# Mutating a nanobody against antibiotic biosynthesis monooxygenase

The target is antibiotic biosynthesis monooxygenase from Actinomycetota.

Target sequence: MSQIAVVAKLVAAEGKREELRERLTEHFSRVEQEEGTLVFSWQVDFRDPDAFWAYEVYANREALAAHAEWAAAAVEEMAGLLASPPEVSFCRPMMAKGLPE

Starting nanobody, numbered sequentially along the chain: QVQLVESGGGLVQPGGSLRLSCAASRSLFYLADLGWYRQAPGKERESVASHSTGGRTNYADSVKGRFTISRDNAKNTVYLQMNSLKPEDTAVYYCTTQLVWETELSWGQGTQVTVSS

The two are predicted to dock like this:
Amino acid sequence: MSQIAVVAKLVAAEGKREELRERLTEHFSRVEQEEGTLVFSWQVDFRDPDAFWAYEVYANREALAAHAEWAAAAVEEMAGLLASPPEVSFCRPMMAKGLPE
Amino acid sequence: QVQLVESGGGLVQPGGSLRLSCAASRSLFYLADLGWYRQAPGKERESVASHSTGGRTNYADSVKGRFTISRDNAKNTVYLQMNSLKPEDTAVYYCTTQLVWETELSWGQGTQVTVSS
């Protein structure tokens, strides 16, 4: 299985929640055009409204690399909106329901 | 195979500063976890600093507040700024890289840092 899953957490700095939400929304339109990005979802944590979670699945290493090239720069640009650097885990899918083949 | 070339080592007096650089022949550098390790004579190699793909940094307790790891993805380069150097920091310093899907580190050849009066 060549797919790569990513789980990420971004926490807004104090007072920056709305600006972070707006910036993530702006970036999502670019994500929507990425053929190799099979799943990309932003979620807000139930208990910490400043915490935003992403669940992502890429078709292969090349798809992840294409996304990450611009996304890494975007995260650097948003550094002032974050309480801390993003927490990011890269995983090989083990089993799944609802993922494209 | 990834090639890593460290530079910036040398002899410095206690309290001095050095900046180590490590140039990598690695595509996809922005998807690499980066690190610096050191090995003093007669001791085990130890982690000094790390910089994850997400930007998180970690430091050995012995260097916190004195050393800073940073990266420049455009130049495929990782740095270690070493301030307030002590004789105990004398070691060969190695840079490392590891793409997020790799299970083993890639290592440089090392650069000598000697802190003595």

However plausible, all structures and binding effects here are computed predictions, not measurements.

## L28F + T103D

Weaker or stronger: the binder with L28F + T103D?

Prediction: Much weaker, so the starting design remains the incumbent, the best so far. Its CDR1 Leu28 rests on target Ala65, while CDR3 Thr103 makes no lasting contact. The mutant cannot be placed reliably, and neither mutation can be blamed alone.

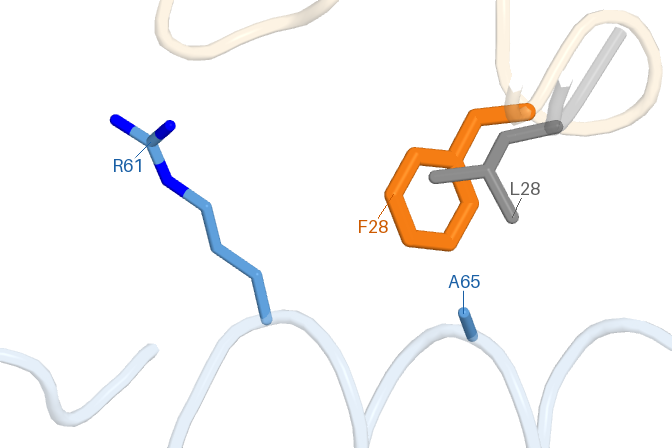
L28F overlaid on the incumbent's pose, with the old side chain gray, the new orange, and target Arg61 and Ala65 blue. Only one of the repeated predictions is pictured each time, with dashes for its possible hydrogen bonds; the text goes by what most predictions agree on, which may be fewer bonds.

## L31M

L31M would impair recognition of the target. True?

Prediction: True, severely. CDR1 Leu31 nestles against target Leu64, Ala65, Ala68 and Phe90. With methionine, no convincing arrangement emerges; this hydrophobic patch may prefer leucine's compact, branched shape.

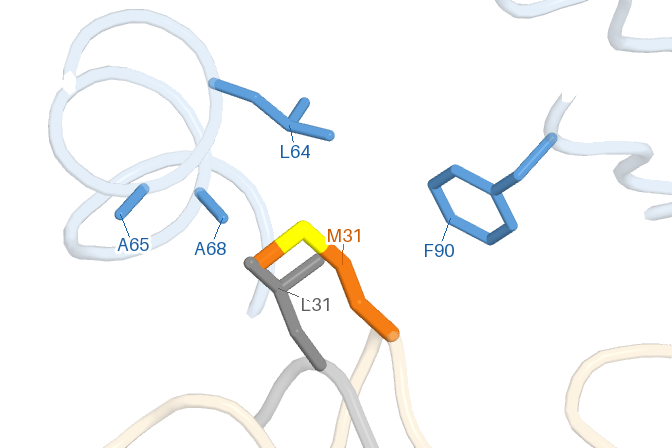
L31M beside target Leu64, Ala65, Ala68 and Phe90.

## G54I

Is G54I likely to hurt the interaction?

Prediction: Yes, it likely does. CDR2 Gly54 only grazes target Pro85, Pro86 and Val88. Isoleucine settles against Val88, but binder Arg56 loses contact with target Glu87, apparently a poor exchange in this design.

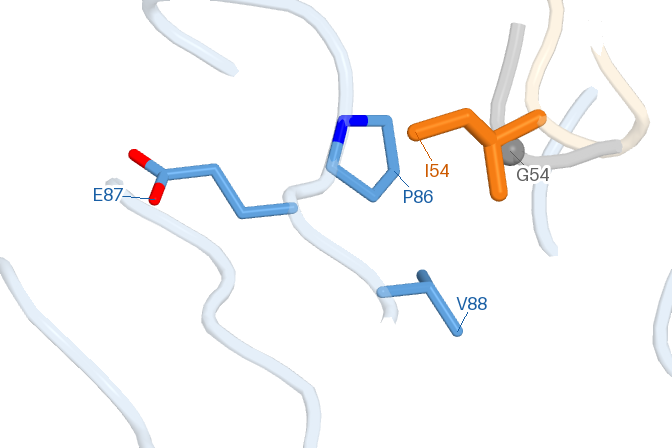
G54I near target Pro86, Glu87 and Val88.

## W101D

Does binding survive W101D intact?

Prediction: No, it weakens sharply. CDR3 Trp101 covers target Ile4, Arg61 and Leu64. The small, charged aspartate leaves the binder's placement uncertain, suggesting that this incumbent depends on the ring's packing.

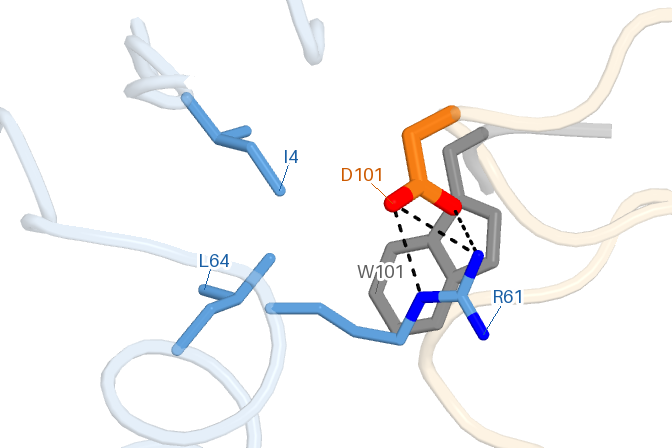
W101D with target Ile4, Arg61 and Leu64.

## L28F + Y30I

With L28F + Y30I, would the binder hold on more firmly?

Prediction: Yes, more firmly, and this mutant becomes the incumbent. Binder Phe28 extends leucine's contact with target Ala65 to Arg61 and Glu62. Binder Ile30 keeps target Ala68 and Glu69 but gives up tyrosine's packing and backbone hydrogen bond with Ala65; binder Trp101 loses target Leu64. Broader coverage of the helix may outweigh these losses, though the credit belongs to the pair.

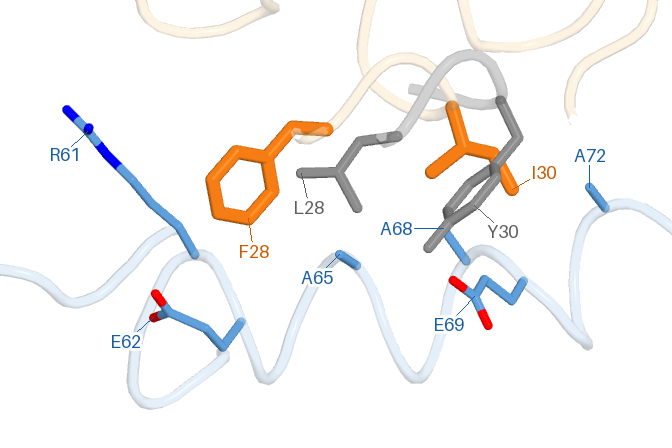
L28F + Y30I along target Arg61, Glu62, Ala65, Ala68 and Glu69.

## I30Y + W101Y

Weaker or stronger: the binder with I30Y + W101Y?

Prediction: Weaker. The nanobody sits differently: its residue 30 leaves target Ala68 and Glu69 for Pro85, Pro86 and Val88. Its residue 101 keeps target Arg61 but trades Ile4 for Leu64, Ala65 and Ala68. The rearrangement obscures each mutation's role.

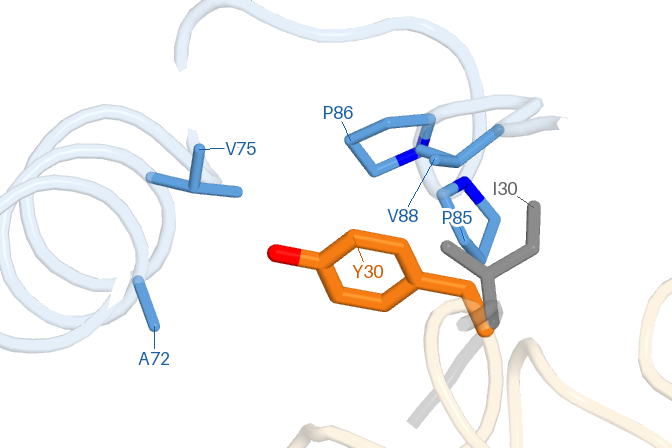
I30Y near target Pro85, Pro86 and Val88, with the incumbent overlaid on the new pose.

## F28Y + I30G

F28Y + I30G would impair recognition. True?

Prediction: True, recognition suffers. Binder Tyr28 keeps target Ala65 and hydrogen-bonds to Glu62, but no longer leans on Arg61. Binder Gly30 loses target Ala68 and Glu69, a plausible cost, even though binder Arg56 gains a hydrogen bond to target Pro86's backbone.

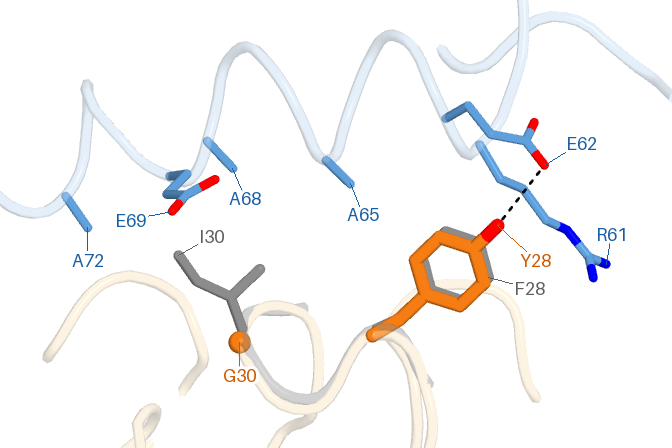
F28Y + I30G beside target Arg61, Glu62, Ala65, Ala68 and Glu69.

## L31Y + V100I

Is L31Y + V100I likely to hurt the interaction?

Prediction: Yes, probably. The binder shifts, its residue 31 exchanging target Leu64 and Ala65 for Ala68 and Ala72 while its residue 100 picks up Leu64. Both still touch target Phe90. The added bulk may not fit the earlier arrangement.

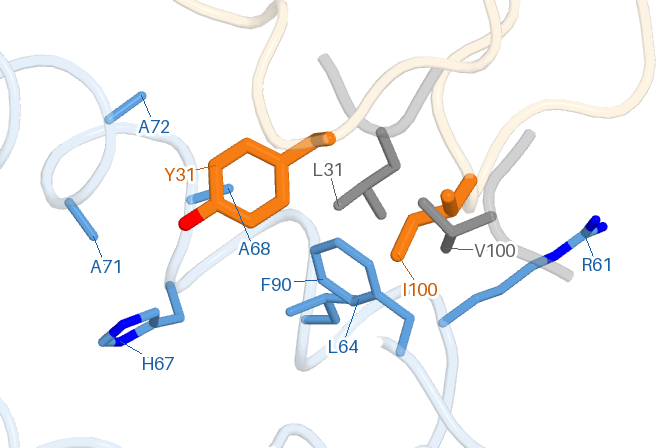
L31Y + V100I among target Leu64, Ala68, Ala72 and Phe90.

## F28L + T53R

Does binding survive F28L + T53R intact?

Prediction: No, it weakens greatly. In the incumbent, Phe28 spans target Arg61, Glu62 and Ala65, and CDR2 Thr53 touches target Phe90. The mutant has no dependable placement; losing the ring or putting a long, charged chain beside Phe90 could be responsible.

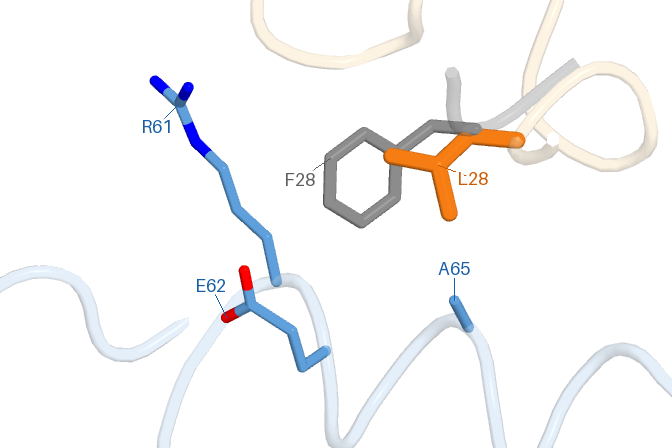
F28L with target Arg61, Glu62 and Ala65.

## F28I + I30Y

With F28I + I30Y, would the binder hold on more firmly?

Prediction: No, far less firmly. Binder Phe28 and Ile30 lie along the target helix between Arg61 and Glu69. Swapping the aromatic and branched positions yields no trustworthy complex, suggesting that where each shape sits matters.

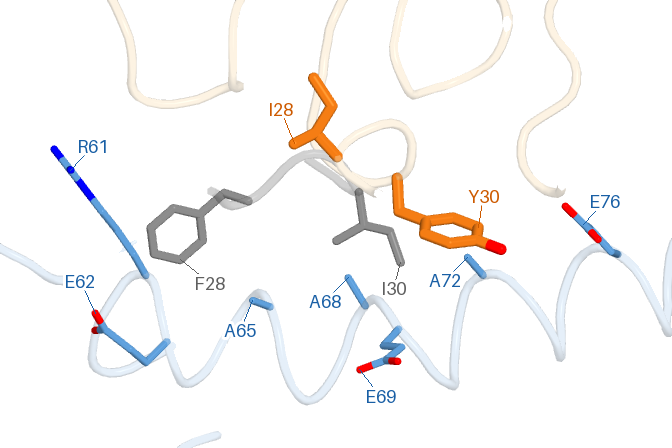
F28I + I30Y along target Arg61, Glu62, Ala65, Ala68 and Glu69.

## F28Y + T53I

Weaker or stronger: the binder with F28Y + T53I?

Prediction: Neither, so the incumbent stays. Binder Tyr28 keeps target Arg61 and Ala65 and hydrogen-bonds to Glu62, while binder Ile53, like threonine, meets target Phe90. Any gain may be offset as binder Ile30, Leu31 and Arg56 lose packing against target Glu69, Phe90 and Glu87, respectively.

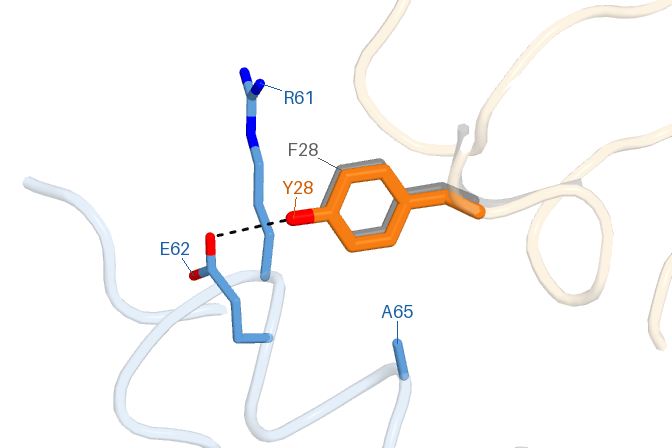
F28Y beside target Arg61, Glu62 and Ala65.

## R56H

R56H would impair recognition. True?

Prediction: True, badly. CDR2 Arg56 lies against target Pro85 and Glu87, hydrogen-bonding to the proline's backbone and forming a salt bridge with the glutamate. The shorter, mostly neutral histidine makes no stable contact in this mutant.

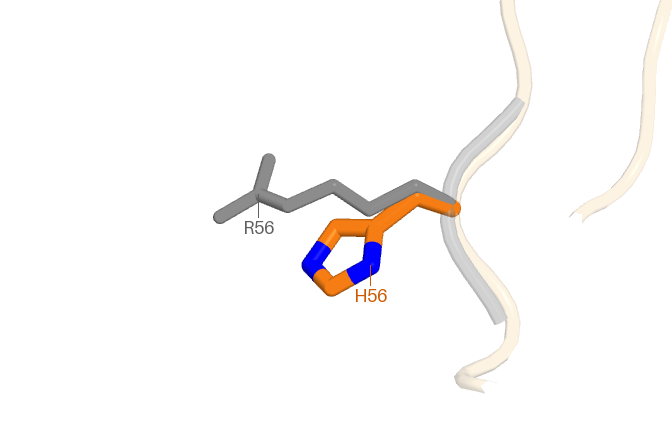
R56H with the incumbent overlaid on the new pose and no target residue near enough to draw.

## I30P

Is I30P likely to hurt the interaction?

Prediction: Yes, it should. Binder Ile30 rests on target Ala68 and Glu69, whereas proline finds no lasting partner. Its ring offers less reach and may also constrain CDR1.

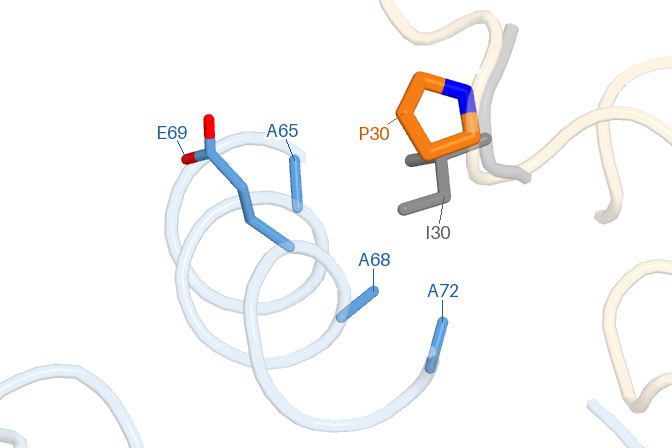
I30P near target Ala65, Ala68, Glu69 and Ala72.

## W101E

Does binding survive W101E intact?

Prediction: No, it falls steeply. Binder Glu101 replaces tryptophan's packing against target Ile4 and Arg61 with a salt bridge to Arg61. Binder Leu31 and Arg56 also lose packing against target Phe90 and Pro85, respectively. Charge pairing alone seems insufficient compensation.

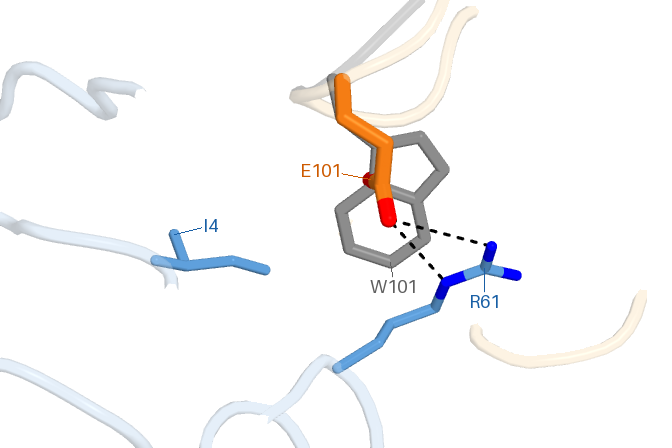
W101E with target Ile4 and Arg61.

## G54I on the Phe28, Ile30 incumbent

Given G54I, would this incumbent hold on more firmly?

Prediction: Yes, more firmly, and G54I is carried forward. Where glycine only brushes the surface, binder Ile54 presses against target Val88 and Phe90, although binder Leu31 loses Phe90. Binder Arg56 trades its target Glu87 contacts for a hydrogen bond to Pro86's backbone. In the starting design isoleucine reaches only Val88, so fuller hydrophobic contact may explain the reversal.

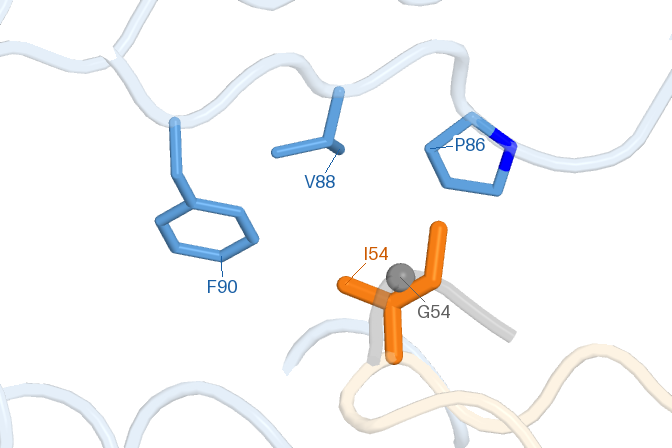
G54I beside target Pro86, Val88 and Phe90.

## L31M + R56K

Weaker or stronger: the binder with L31M + R56K?

Prediction: Much weaker. Binder Met31 keeps target Leu64 and Ala65 and adds Phe90, but binder Lys56 loses arginine's contacts with target Pro85 and Pro86. Losing that loop is a likely cost, though methionine, harmful alone earlier, may contribute.

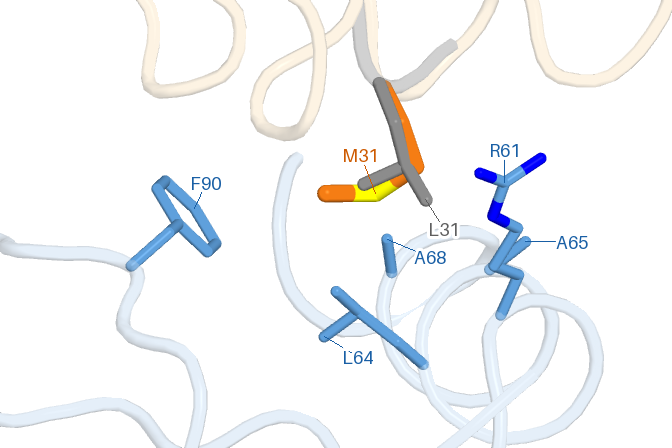
L31M among target Arg61, Leu64, Ala65, Ala68 and Phe90.

## R56H + W101D

R56H + W101D would impair recognition. True?

Prediction: Not true; recognition improves, making this mutant the incumbent. Binder His56 preserves arginine's packing against target Pro85 and hydrogen bond to Pro86's backbone. Binder Asp101 retains target Ile4 and Arg61 and adds a salt bridge to Arg61. Binder Leu31 and Leu99 now reach Arg61 too, and binder Ile30 gains target Ala65.

Each mutation alone is predicted to damage an earlier incumbent. Their pairing, or the mutations already kept, may let these shorter side chains sit close enough to work.

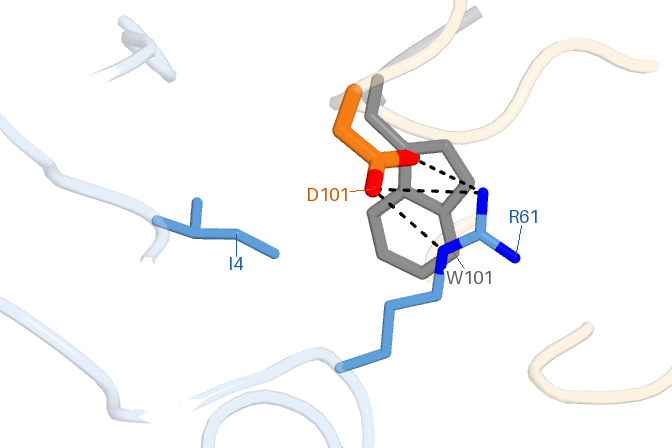
W101D beside target Ile4 and Arg61.

## T53Y + L99V

Is T53Y + L99V likely to hurt the interaction?

Prediction: Yes, severely. Binder Tyr53 still meets target Phe90, and binder Val99 target Arg61. However, binder Ile54 loses target Val88 and Phe90, binder His56 loses its hydrogen bond, and binder Arg26 approaches the similarly charged target Arg61. Tyrosine may crowd CDR2, but its effect is not isolated.

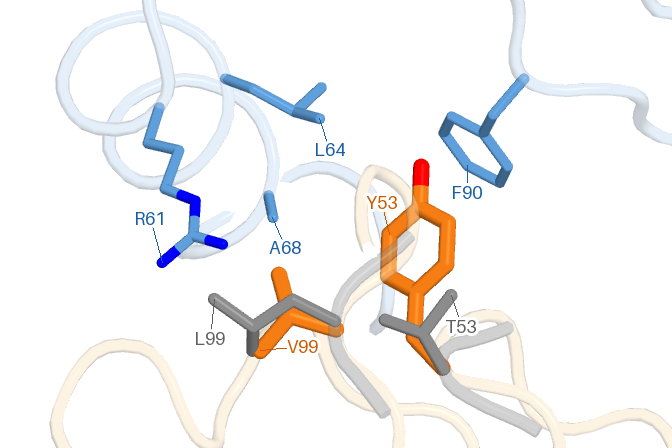
T53Y + L99V with target Arg61, Leu64, Ala68 and Phe90.

## L28F + Y30I + G54I + R56H + W101D

The best design overall carries these five mutations. It is predicted to bind far better than the start, with a confidently modelled interface.

Final sequence: QVQLVESGGGLVQPGGSLRLSCAASRSFFILADLGWYRQAPGKERESVASHSTIGHTNYADSVKGRFTISRDNAKNTVYLQMNSLKPEDTAVYYCTTQLVDETELSWGQGTQVTVSS

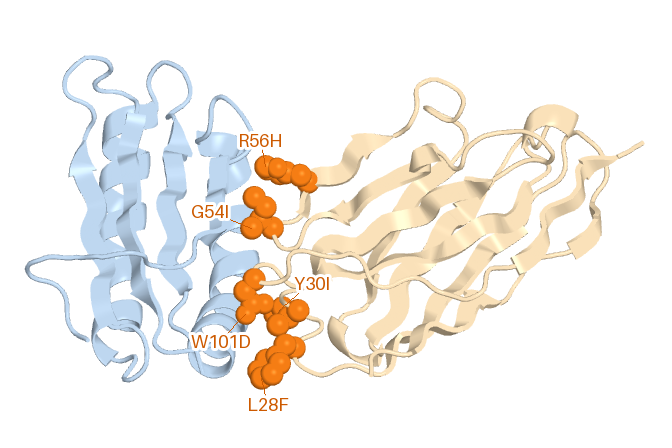
The final complex, with the target pale blue, the binder pale orange and mutated side chains as orange spheres.

## What this target wants

Along the target helix from Arg61 to Glu69, the predictions favor a hydrophobic CDR1: an aromatic ring at 28, isoleucine at 30 and leucine at 31. Around target Val88 and Phe90, they favor binder Ile54 with modestly sized residues at 53 and 100. Binder position 56 needs a hydrogen-bond donor that reaches the backbone at target Pro85 or Pro86: arginine or, in the final setting, histidine. Target Arg61 suits acidic partners supported by packing, supplied by binder Asp101 and Glu102 alongside Phe28, Leu31 and Leu99.

The predictions discourage proline at binder position 30, methionine at 31 and a salt bridge at 101 that sacrifices packing. Paired mutations also cast doubt on glycine at 30, lysine at 56, and tyrosine or arginine at 53. These preferences depend on context: G54I, R56H and W101D each lower predicted binding in an earlier design, yet all belong to the best one.